# Nanobody replacements against a BAH domain-containing protein

The target is a BAH domain-containing protein from Mesangiospermae.

Target sequence: MAKTKPGRKDLDSYTIKGTNKVVRPGDCVLMRPSDTDKPPYVALVEKIEADHRNSVKVRVRWYYRPEESIGGRRQFHGAKELFLSDHYDVQSAHTIEGKCTVHSFKNYSKLENVGAEDYFCRFEYKASTGGFTPDRVAVYCKCEMPYNPDDLMVQCEGCKDW

Starting nanobody, numbered sequentially along the chain: QLQLQESGPGLVKPSETLSLTCTVSGGSIGIMSYIWGWIRQPPGKGLEWIGHIYAPGSAKYNPSLENRVTISVDTSKNQFSLKLSSVTAADTAVYYCARGILDVESDGYYLYDYRGQGTLVTVSS

This is the structural model for those sequences.
């Protein structure tokens, strides 16, 4: 039996099953992993599509947790830090568990209360090489260590900086 | 140093399911930019790609095998596995597990840069 190629339709939105939360292109989402022991993956939704059978797919750009990157989690990485990768993928919309917010570092630093669904990103990440953009960030002292927003504020002894 | 080690039965009866596990050491299967694949080589033949899986659980399979093949990942054990159902003598081969790097610019077609030593699986009565 030969099948013709199915048509695809762009959708403006997707409502997460069992909720009133609406996902649109540009939103960040939490996606259920196939392995039940992992925290959900974080993705930027770029496009939402339906096929002729009403199966909804999302085109996403993955955020990586530092431990999911080639270089691993470093001491200066925040607990809610994500890297925006160049890794695109297509996933079933049914894997979306909820929405989240990925803030700029500046906006994250201004939050009075960091919620469970708040994250931040200051690096883009090239999945094939493990490289970052930018390859350095503003430092607060001569030690040239990026600031970890989860650290207690201490004066750098070597530089006497804030 | 990254090491990949295949394990599983070396003899499988026709019509049953071939089941192999690859244990990864010296690296983490949770790295999202790596792909984890299975490749086989029948006696006297070239290599045949079976499929691979990404950490989020998205898998791709050789179309000639996709009705019979499942690849899965167990990040808690740092392992990934192959199940190939309804085997015949044609499935006799040396099976390798392998790691590649996702090339997002090439739509997911990659070279594998590490592989295990291989394990012979014979399908016989």
């Amino acid at each position: 039996m030969a099948k013709t190629k199915p048509g695809r339709k762009d959708l403006d939105s997707y409502t997460i099953k069992g909720t009133n939360k609406v996902v649109r292109p540009g939103d960040c989402v939490l996606m259920r992993p196939s392995d039940t022991d992992k925290p959900p993956y974080v993705a930027l939704v770029e496009k939402i599509e339906a096929d002729h059978r009403n199966s909804v797919k999302v085109r996403v750009r993955w955020y990586y947790r530092p431990e999911e990157s080639i270089g691993g989690r470093r001491q200066f990485h925040g607990a809610k830090e994500l890297f925006l990768s160049d890794h695109y993928d297509v996933q079933s919309a049914h894997t979306i568990e909820g929405k989240c917010t990925v803030h700029s570092f500046k906006n994250y630093s201004k939050l009075e209360n960091v919620g469970a669904e708040d994250y931040f990103c200051r690096f883009e990440y090239k999945a094939s090489t493990g490289g970052f953009t930018p390859d350095r960030v503003a430092v607060y002292c001569k030690c040239e260590m990026p600031y970890n927003p989860d650290d207690l504020m201490v004066q750098c002894e070597g530089c006497k900086d804030w | 140093q990254l090491q990949l080690q295949e394990s599983g039965p070396g003899l499988v009866k026709p019509s049953e399911t071939l089941s192999l596990t690859c244990t990864v050491s010296g690296g983490s299967i949770g790295i999202m930019s790596y792909i984890w694949g299975w490749i086989r080589q029948p006696p006297g033949k070239g290599l045949e790609w079976i499929g691979h899986i990404y950490a989020p659980g998205s898998a791709k399979y050789n179309p000639s095998l996709e009705n019979r093949v499942t690849i899965s990942v167990d990040t808690s054990k740092n392992q990934f596995s192959l199940k190939l159902s309804s085997v015949t003598a044609a499935d006799t081969a040396v099976y390798y597990c392998a790691r590649g790097i996702l090339d997002v610019e090439s739509d997911g077609y990659y070279l594998y840069d590490y592989r295990g030593q291989g394990t012979l699986v014979t399908v016989s009565s």

Every structure and effect described here comes from computational prediction rather than measurement.

## CDR contacts around target Ala127, Ser128 and His87

Per the model, Ser33Gln/Ile101Leu probably impairs recognition of the target relative to the baseline, the best design so far, which is at first the starting nanobody. Binder Ser33 in CDR1 rests against target Ala127 and hydrogen-bonds to its backbone, while Ile101 in CDR3 lies against target Ser128. The variant cannot be placed reliably, so its new contacts are unknown. A longer or differently branched side chain may fit poorly here, but either replacement could be responsible, and neither is kept.

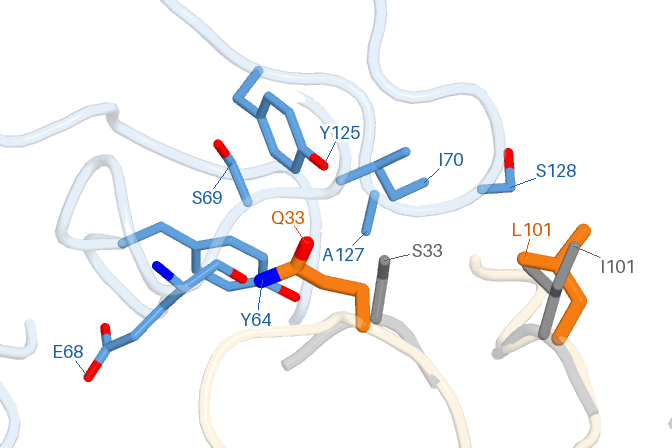
Ser33Gln/Ile101Leu overlaid on the baseline pose near target Tyr64, Ala127 and Ser128, with old side chains gray, new ones orange and target residues blue. In every panel, a dashed line is a polar contact in that particular model; a bond that most other predictions lack is treated as absent in the text.

Computationally, the binder carrying Pro56Asp/Leu102Tyr binds less favorably than the baseline. Pro56 in CDR2 sits against the rings of target Tyr41 and Trp62, and Leu102 in CDR3 touches target His87. No dependable pose emerges for the variant. Aspartate would bring a charge to an aromatic surface, and tyrosine would need more room than leucine, so both are plausible causes. The baseline stays.

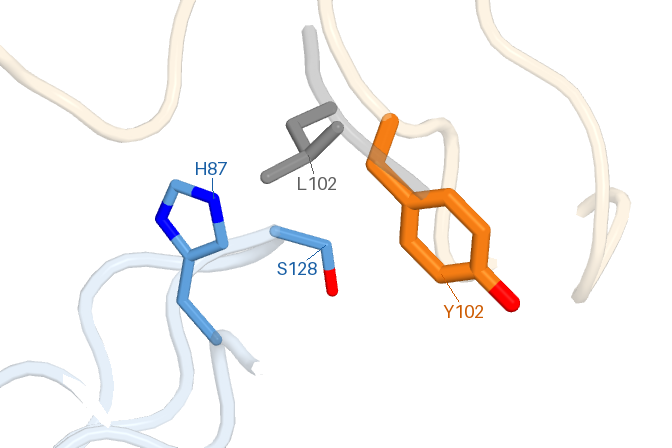
Leu102Tyr overlaid on the baseline pose beside target His87 and Ser128.

## CDR3 away from the contact surface

Next comes Asp107Ser/Tyr110Glu, which is predicted to enhance binding to the target. Neither CDR3 position makes a lasting contact with the target, before or after. Together the replacements remove an aromatic ring and move a negative charge along the loop, but the contacts do not explain the gain, and it cannot be assigned to either one. Both are carried forward as the new baseline.

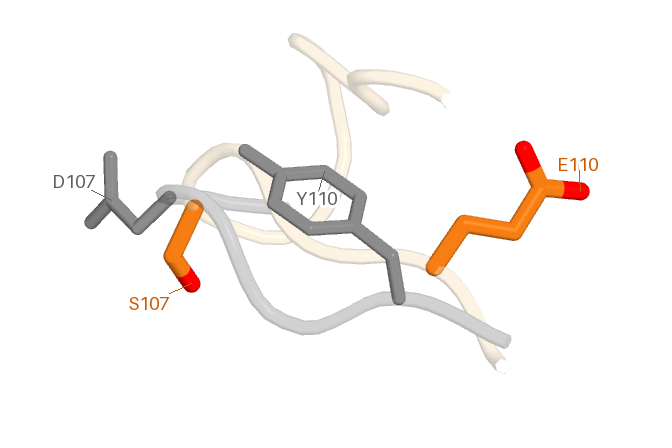
Asp107Ser/Tyr110Glu, with no target residue near enough to be drawn.

## CDR1 and CDR2 along the target's aromatic patch and Glu68 to Ile70

Set against the baseline, the Ser33Gly/Pro56Leu variant is predicted to bind far worse. Glycine removes the hydroxyl that binder Ser33 offers to the backbone of target Ala127. Leucine puts a larger, mobile side chain where the proline ring meets target Tyr41 and Trp62. Both replacements could also loosen their loops, although the variant has no trustworthy pose in which to check this. It is set aside.

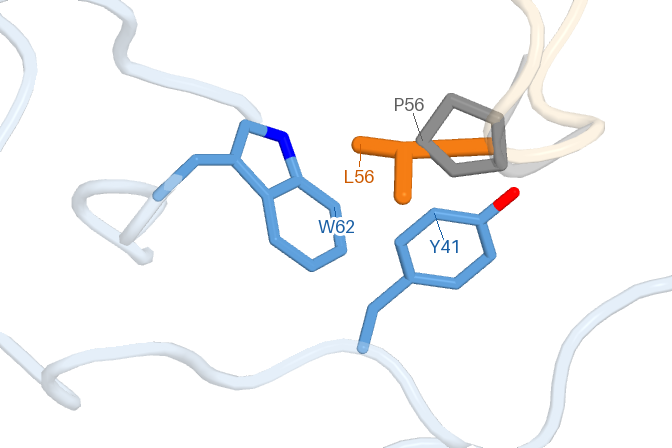
Pro56Leu overlaid on the baseline pose next to target Tyr41 and Trp62.

Ile31Arg in the binder is expected to lower affinity for the target sharply. Ile31 in CDR1 nestles against the target loop at Ser69 and Ile70, and with arginine the complex no longer settles into a credible arrangement. This replacement stands alone, so the loss belongs to position 31. A long, charged side chain probably substitutes poorly for the nonpolar contact between two isoleucines. Ile31 stays.

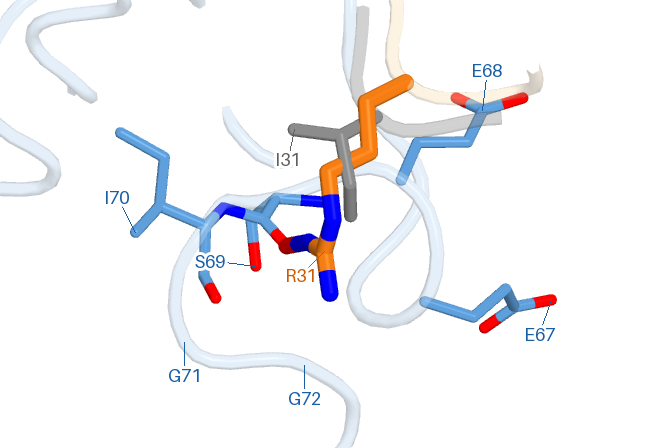
Ile31Arg beside the target stretch from Glu67 to Gly72.

Per the model, Met32Gln/Tyr54Ser probably impairs recognition severely. Binder Met32 lies among target Tyr41, Trp62, Tyr64 and Glu68, and shares a main-chain hydrogen bond with that glutamate. In the current baseline, binder Tyr54 leans on target His87 and Asp89 and hydrogen-bonds to Trp62 and Asp89. Methionine's flexible, sulfur-containing chain suits aromatic surroundings, which a polar amide may not, and serine has much less reach than tyrosine. The variant's placement is uncertain, the two effects cannot be separated, and the pair is dropped.

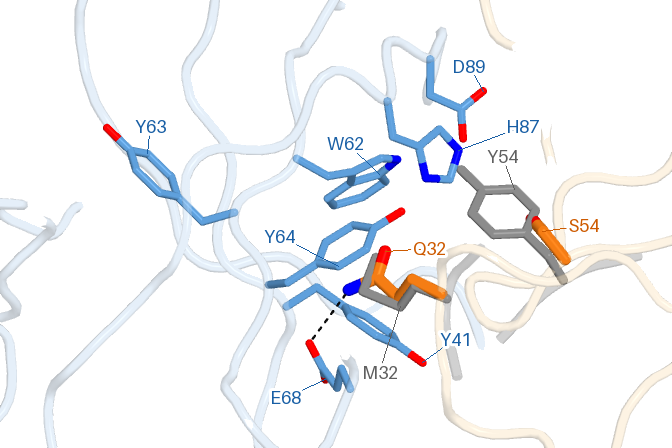
Met32Gln/Tyr54Ser among target Tyr41, Trp62, Tyr64, Glu68, His87 and Asp89.

Computationally, the binder carrying Ile31Leu/Tyr54Leu binds much less favorably than the baseline. Leucine at position 31 stays nonpolar but changes the shape presented to target Ser69 and Ile70. At position 54, its side chain cannot make tyrosine's hydrogen bonds to target Trp62 and Asp89. No reliable contacts are available for the variant, but hydrophobicity alone seems insufficient at one or both sites. Neither leucine is retained.

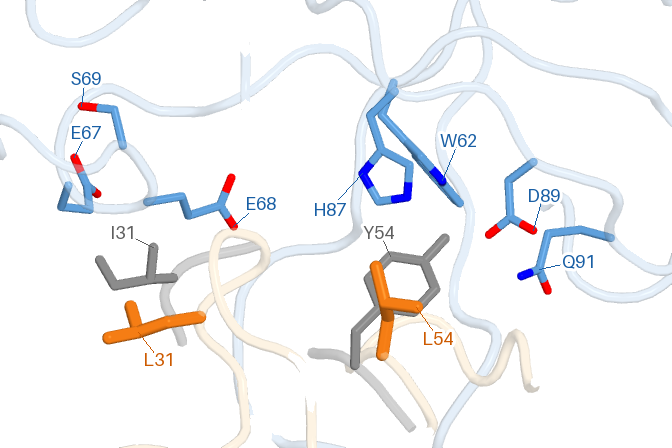
Ile31Leu/Tyr54Leu with target Trp62, Glu68, Ser69, His87 and Asp89.

Here Ile31Asn/Tyr54Arg is examined, and predicted binding is greatly diminished. Asparagine puts a polar group where the binder meets target Ile70. Arginine could in principle pair with target Asp89, which Tyr54 contacts, but there is no convincing pose to support such a salt bridge. The loss of Ile31 might account for the result by itself, so arginine at position 54 is hard to judge. The baseline is unchanged.

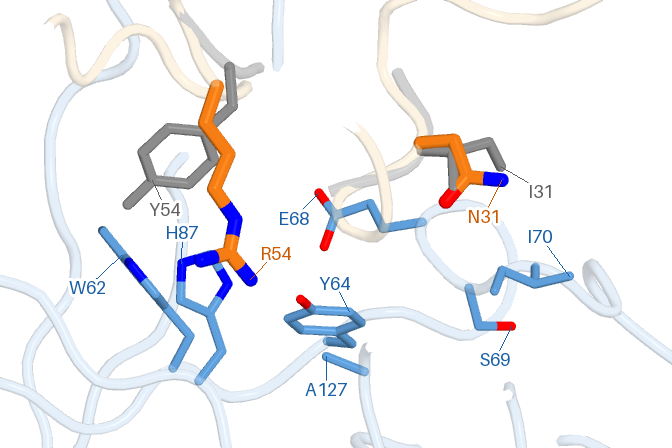
Ile31Asn/Tyr54Arg overlaid on the baseline pose near target Trp62, Ser69, Ile70 and His87.

The Ile31Met/Ser33Gly variant is compared with the baseline, and its modelled binding is far worse. Methionine trades the compact, branched contact with target Ser69 and Ile70 for a flexible chain, while glycine gives up the side chain facing target Ala127. The resulting binding geometry is unresolved. CDR1 may depend on the particular shapes of these residues, although neither replacement is tested alone. Both are discarded.

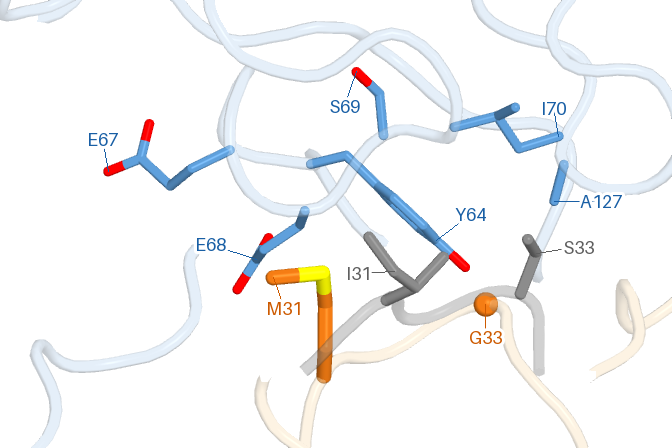
Ile31Met/Ser33Gly near target Tyr64, Ser69, Ile70 and Ala127.

## CDR2 and CDR3 near target His87 and Asp89

Tyr54Asn in the binder is expected to raise affinity for the target substantially. Asn54 keeps a hydrogen bond to target Asp89, but gives up tyrosine's bond to Trp62 and its packing against His87 and Asp89. Other contacts shift too. Binder Ser33 now touches target Tyr64 and loses its hydrogen bond to Ala127. In the framework, Thr75 trades a hydrogen bond to target Asp35 for a backbone bond to target Lys38, and binder Asp74 is no longer close to the like charge of Asp35.

A smaller side chain that can still donate a hydrogen bond to Asp89 may let the whole nanobody sit more comfortably. The earlier replacements of Tyr54 all came with CDR1 changes, so they do not show that its ring is needed. Tyr54Asn joins the baseline.

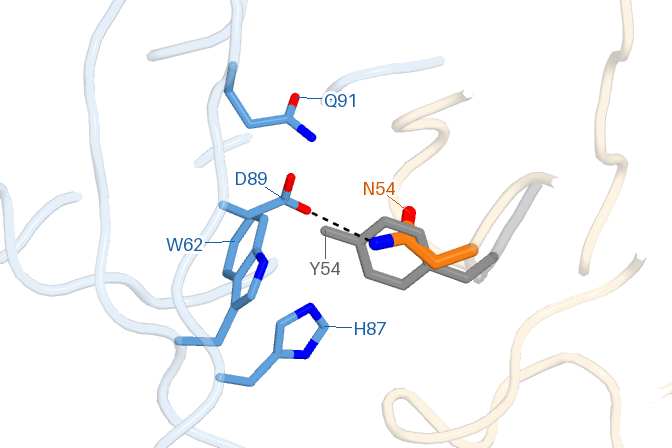
Tyr54Asn with target Trp62, His87, Asp89 and Gln91.

Per the model, Ser58Arg/Leu102Val probably weakens recognition by a wide margin. In the baseline, Ser58 in CDR2 hydrogen-bonds to target Asp89. Arginine instead forms a salt bridge with Asp89 and lies along it and Val90, while binder Val102 still reaches target His87. These contacts do not explain the loss. Arginine's bulk or valine's shorter reach may be costly, and the added salt bridge does not rescue the pair, which is dropped.

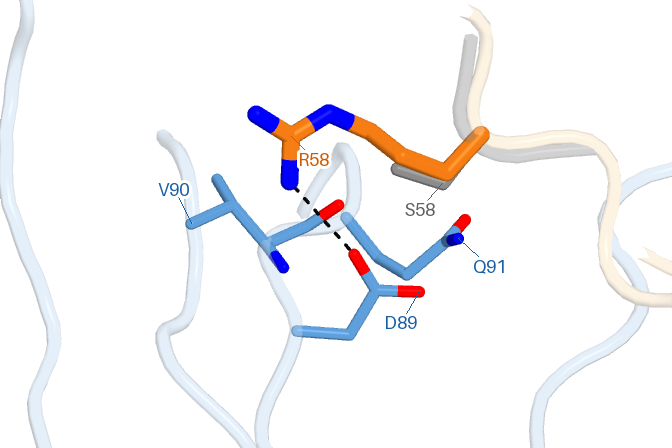
Ser58Arg alongside target Asp89, Val90 and Gln91.

Computationally, the binder carrying Pro56Val/Val104Arg binds far less favorably than the baseline. Val56 keeps proline's partners, target Tyr41 and Trp62. In CDR3, where Val104 has no persistent contact, arginine hydrogen-bonds to the backbone of target Asp86 and touches Tyr88. Binder Ser33 also regains its bond to target Ala127. However, the bonds from binder Asn54 to target Asp89 and from binder Thr75 to target Lys38 disappear, and binder Asp74 again approaches target Asp35. The pair appears to undo the seating that came with Asn54, and it is not kept.

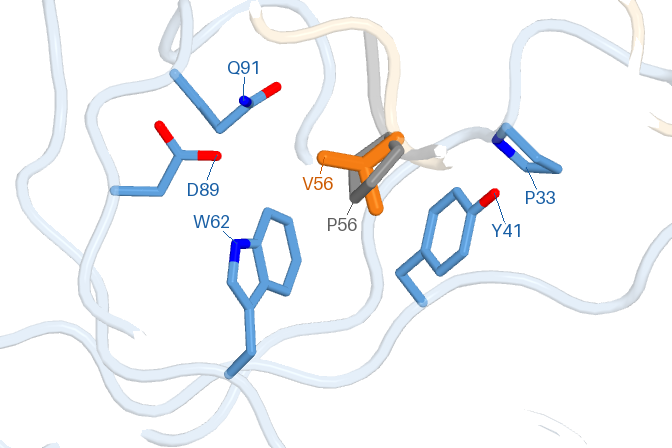
Pro56Val among target Pro33, Tyr41, Trp62, Asp89 and Gln91.

With Val104Thr, predicted binding is essentially unaffected. Threonine resembles valine in shape but has a hydroxyl in place of a methyl group, and neither residue engages the target consistently. This CDR3 position seems to tolerate a little polarity without benefiting from it. The baseline keeps Val104.

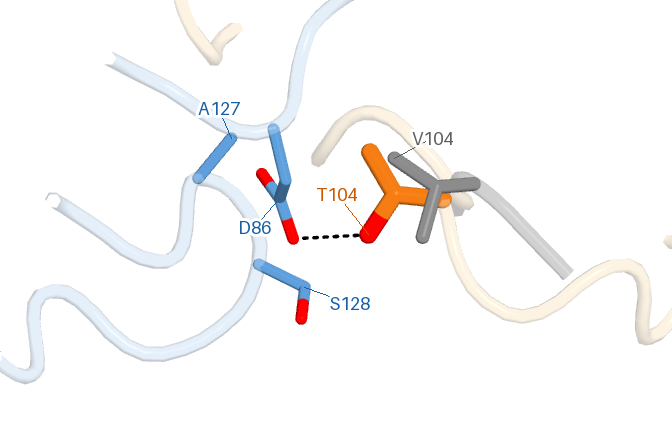
Val104Thr with target Asp86, Ala127 and Ser128.

The Asp103Asn variant is weighed against the baseline, and its computed binding is about equivalent. The replacement removes a negative charge from CDR3 with little change in size. Neither side chain has a stable partner on the target, which suggests why the charge matters little. Asp103 remains.

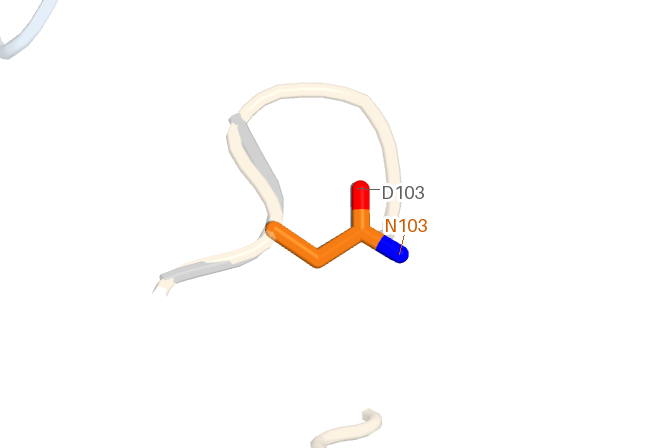
Asp103Asn, with no target residue close enough to appear.

Asn54Asp in the binder is expected to lower affinity greatly. Asparagine's amide can donate a hydrogen bond to target Asp89, whereas aspartate sets a negative charge beside it and bonds to target His87 instead. Binder Met32 gains a backbone hydrogen bond to target Tyr64, and binder Ser33 touches target Ile70. In the framework, however, Thr75 loses its bond to target Lys38 and Asp74 moves near target Asp35. Because asparagine and aspartate are nearly the same size, charge repulsion is the likely cause. Asn54 stays.

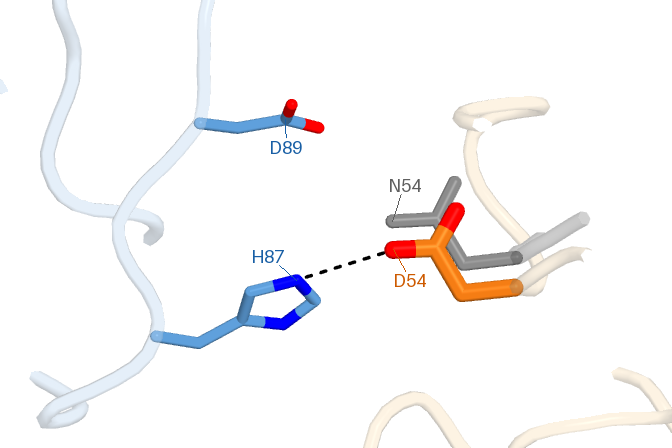
Asn54Asp next to target His87 and Asp89.

## CDR3 at target Ser128

Per the model, Ile101Val probably leaves recognition of the target intact. Valine is shorter by one carbon but still rests on target Ser128, and binder Ser33 recovers its hydrogen bond to the backbone of target Ala127. Either branched, nonpolar side chain appears adequate here. With no clear gain, the baseline retains Ile101.

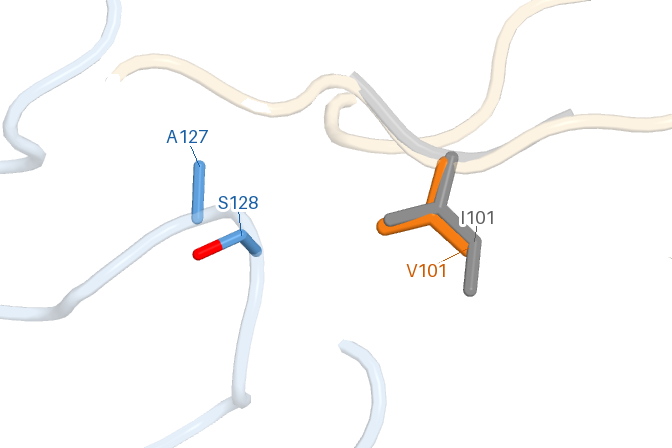
Ile101Val beside target Ala127 and Ser128.

## CDR2 against the target's strands

Computationally, the binder carrying Asn54Asp/Ser58Trp binds much more weakly than the baseline. Both original CDR2 residues hydrogen-bond to target Asp89, and the replacements offer it a like charge and a bulky indole ring. The model finds no firm placement for this variant. Since Asn54Asp alone already causes a large predicted loss, the effect of tryptophan remains unknown. Neither is adopted.

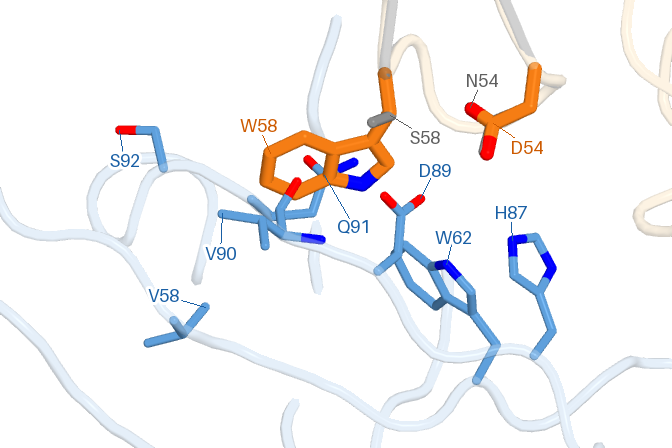
Asn54Asp/Ser58Trp overlaid on the baseline pose near target Trp62, His87, Asp89, Val90 and Gln91.

Here Pro56Phe is examined, and modelled binding is strongly diminished. Phenylalanine keeps proline's contacts with target Tyr41 and Trp62 and extends to target Met31, Arg32, Pro33, Gln91 and Thr95. Meanwhile, binder Asn54 loses its hydrogen bond to target Asp89, and binder Ser33 leaves target Tyr64 and bonds to the Ala127 backbone again. The large ring, or the loss of proline's rigidity, may shift CDR2 at a cost that broader contact does not repay. Pro56 is retained.

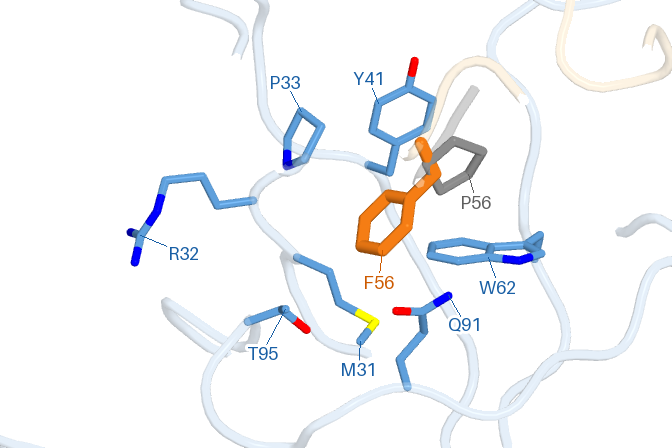
Pro56Phe surrounded by target Met31, Arg32, Pro33, Tyr41, Trp62, Gln91 and Thr95.

## The whole interface

The best design overall carries Tyr54Asn/Asp107Ser/Tyr110Glu. It is predicted to bind far better than the starting nanobody, and its interface is modelled with moderate confidence.

Final sequence: QLQLQESGPGLVKPSETLSLTCTVSGGSIGIMSYIWGWIRQPPGKGLEWIGHINAPGSAKYNPSLENRVTISVDTSKNQFSLKLSSVTAADTAVYYCARGILDVESSGYELYDYRGQGTLVTVSS

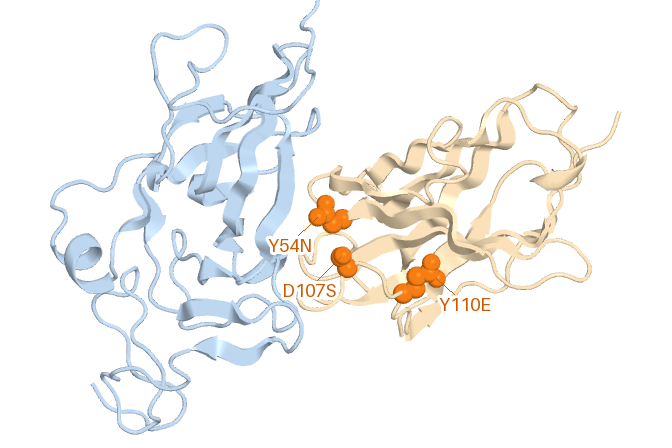
The whole final complex, with the target pale blue, the binder pale orange and the Tyr54Asn/Asp107Ser/Tyr110Glu side chains as orange spheres.

The predictions favor a binder that holds this target mainly through CDR1 and CDR2. In CDR1, they favor branched, nonpolar Ile31 against target Glu68 to Ile70, Met32 among target Tyr41, Trp62 and Tyr64, and small Ser33 against target Tyr64 and Ala127. Of these, only position 31 is tested alone. Binder Tyr34 also touches target Ile70 but is never varied.

In CDR2, they favor compact Pro56 on target Tyr41 and Trp62, with small, neutral hydrogen-bond donors facing target Asp89. The evidence is strongest for Asn54 and less direct for Ser58. In CDR3, Leu102 meets target His87, and position 101 accepts isoleucine or valine against target Ser128. Conservative replacements at binder positions 103 and 104 make little difference, while Ser107 and Glu110 are favored as a pair despite having no lasting target contact.

The predictions argue against arginine at binder position 31, a negative charge at 54 and a bulky aromatic ring at 56. They also disfavor extra contacts that come at the expense of the hydrogen bond between binder Asn54 and target Asp89.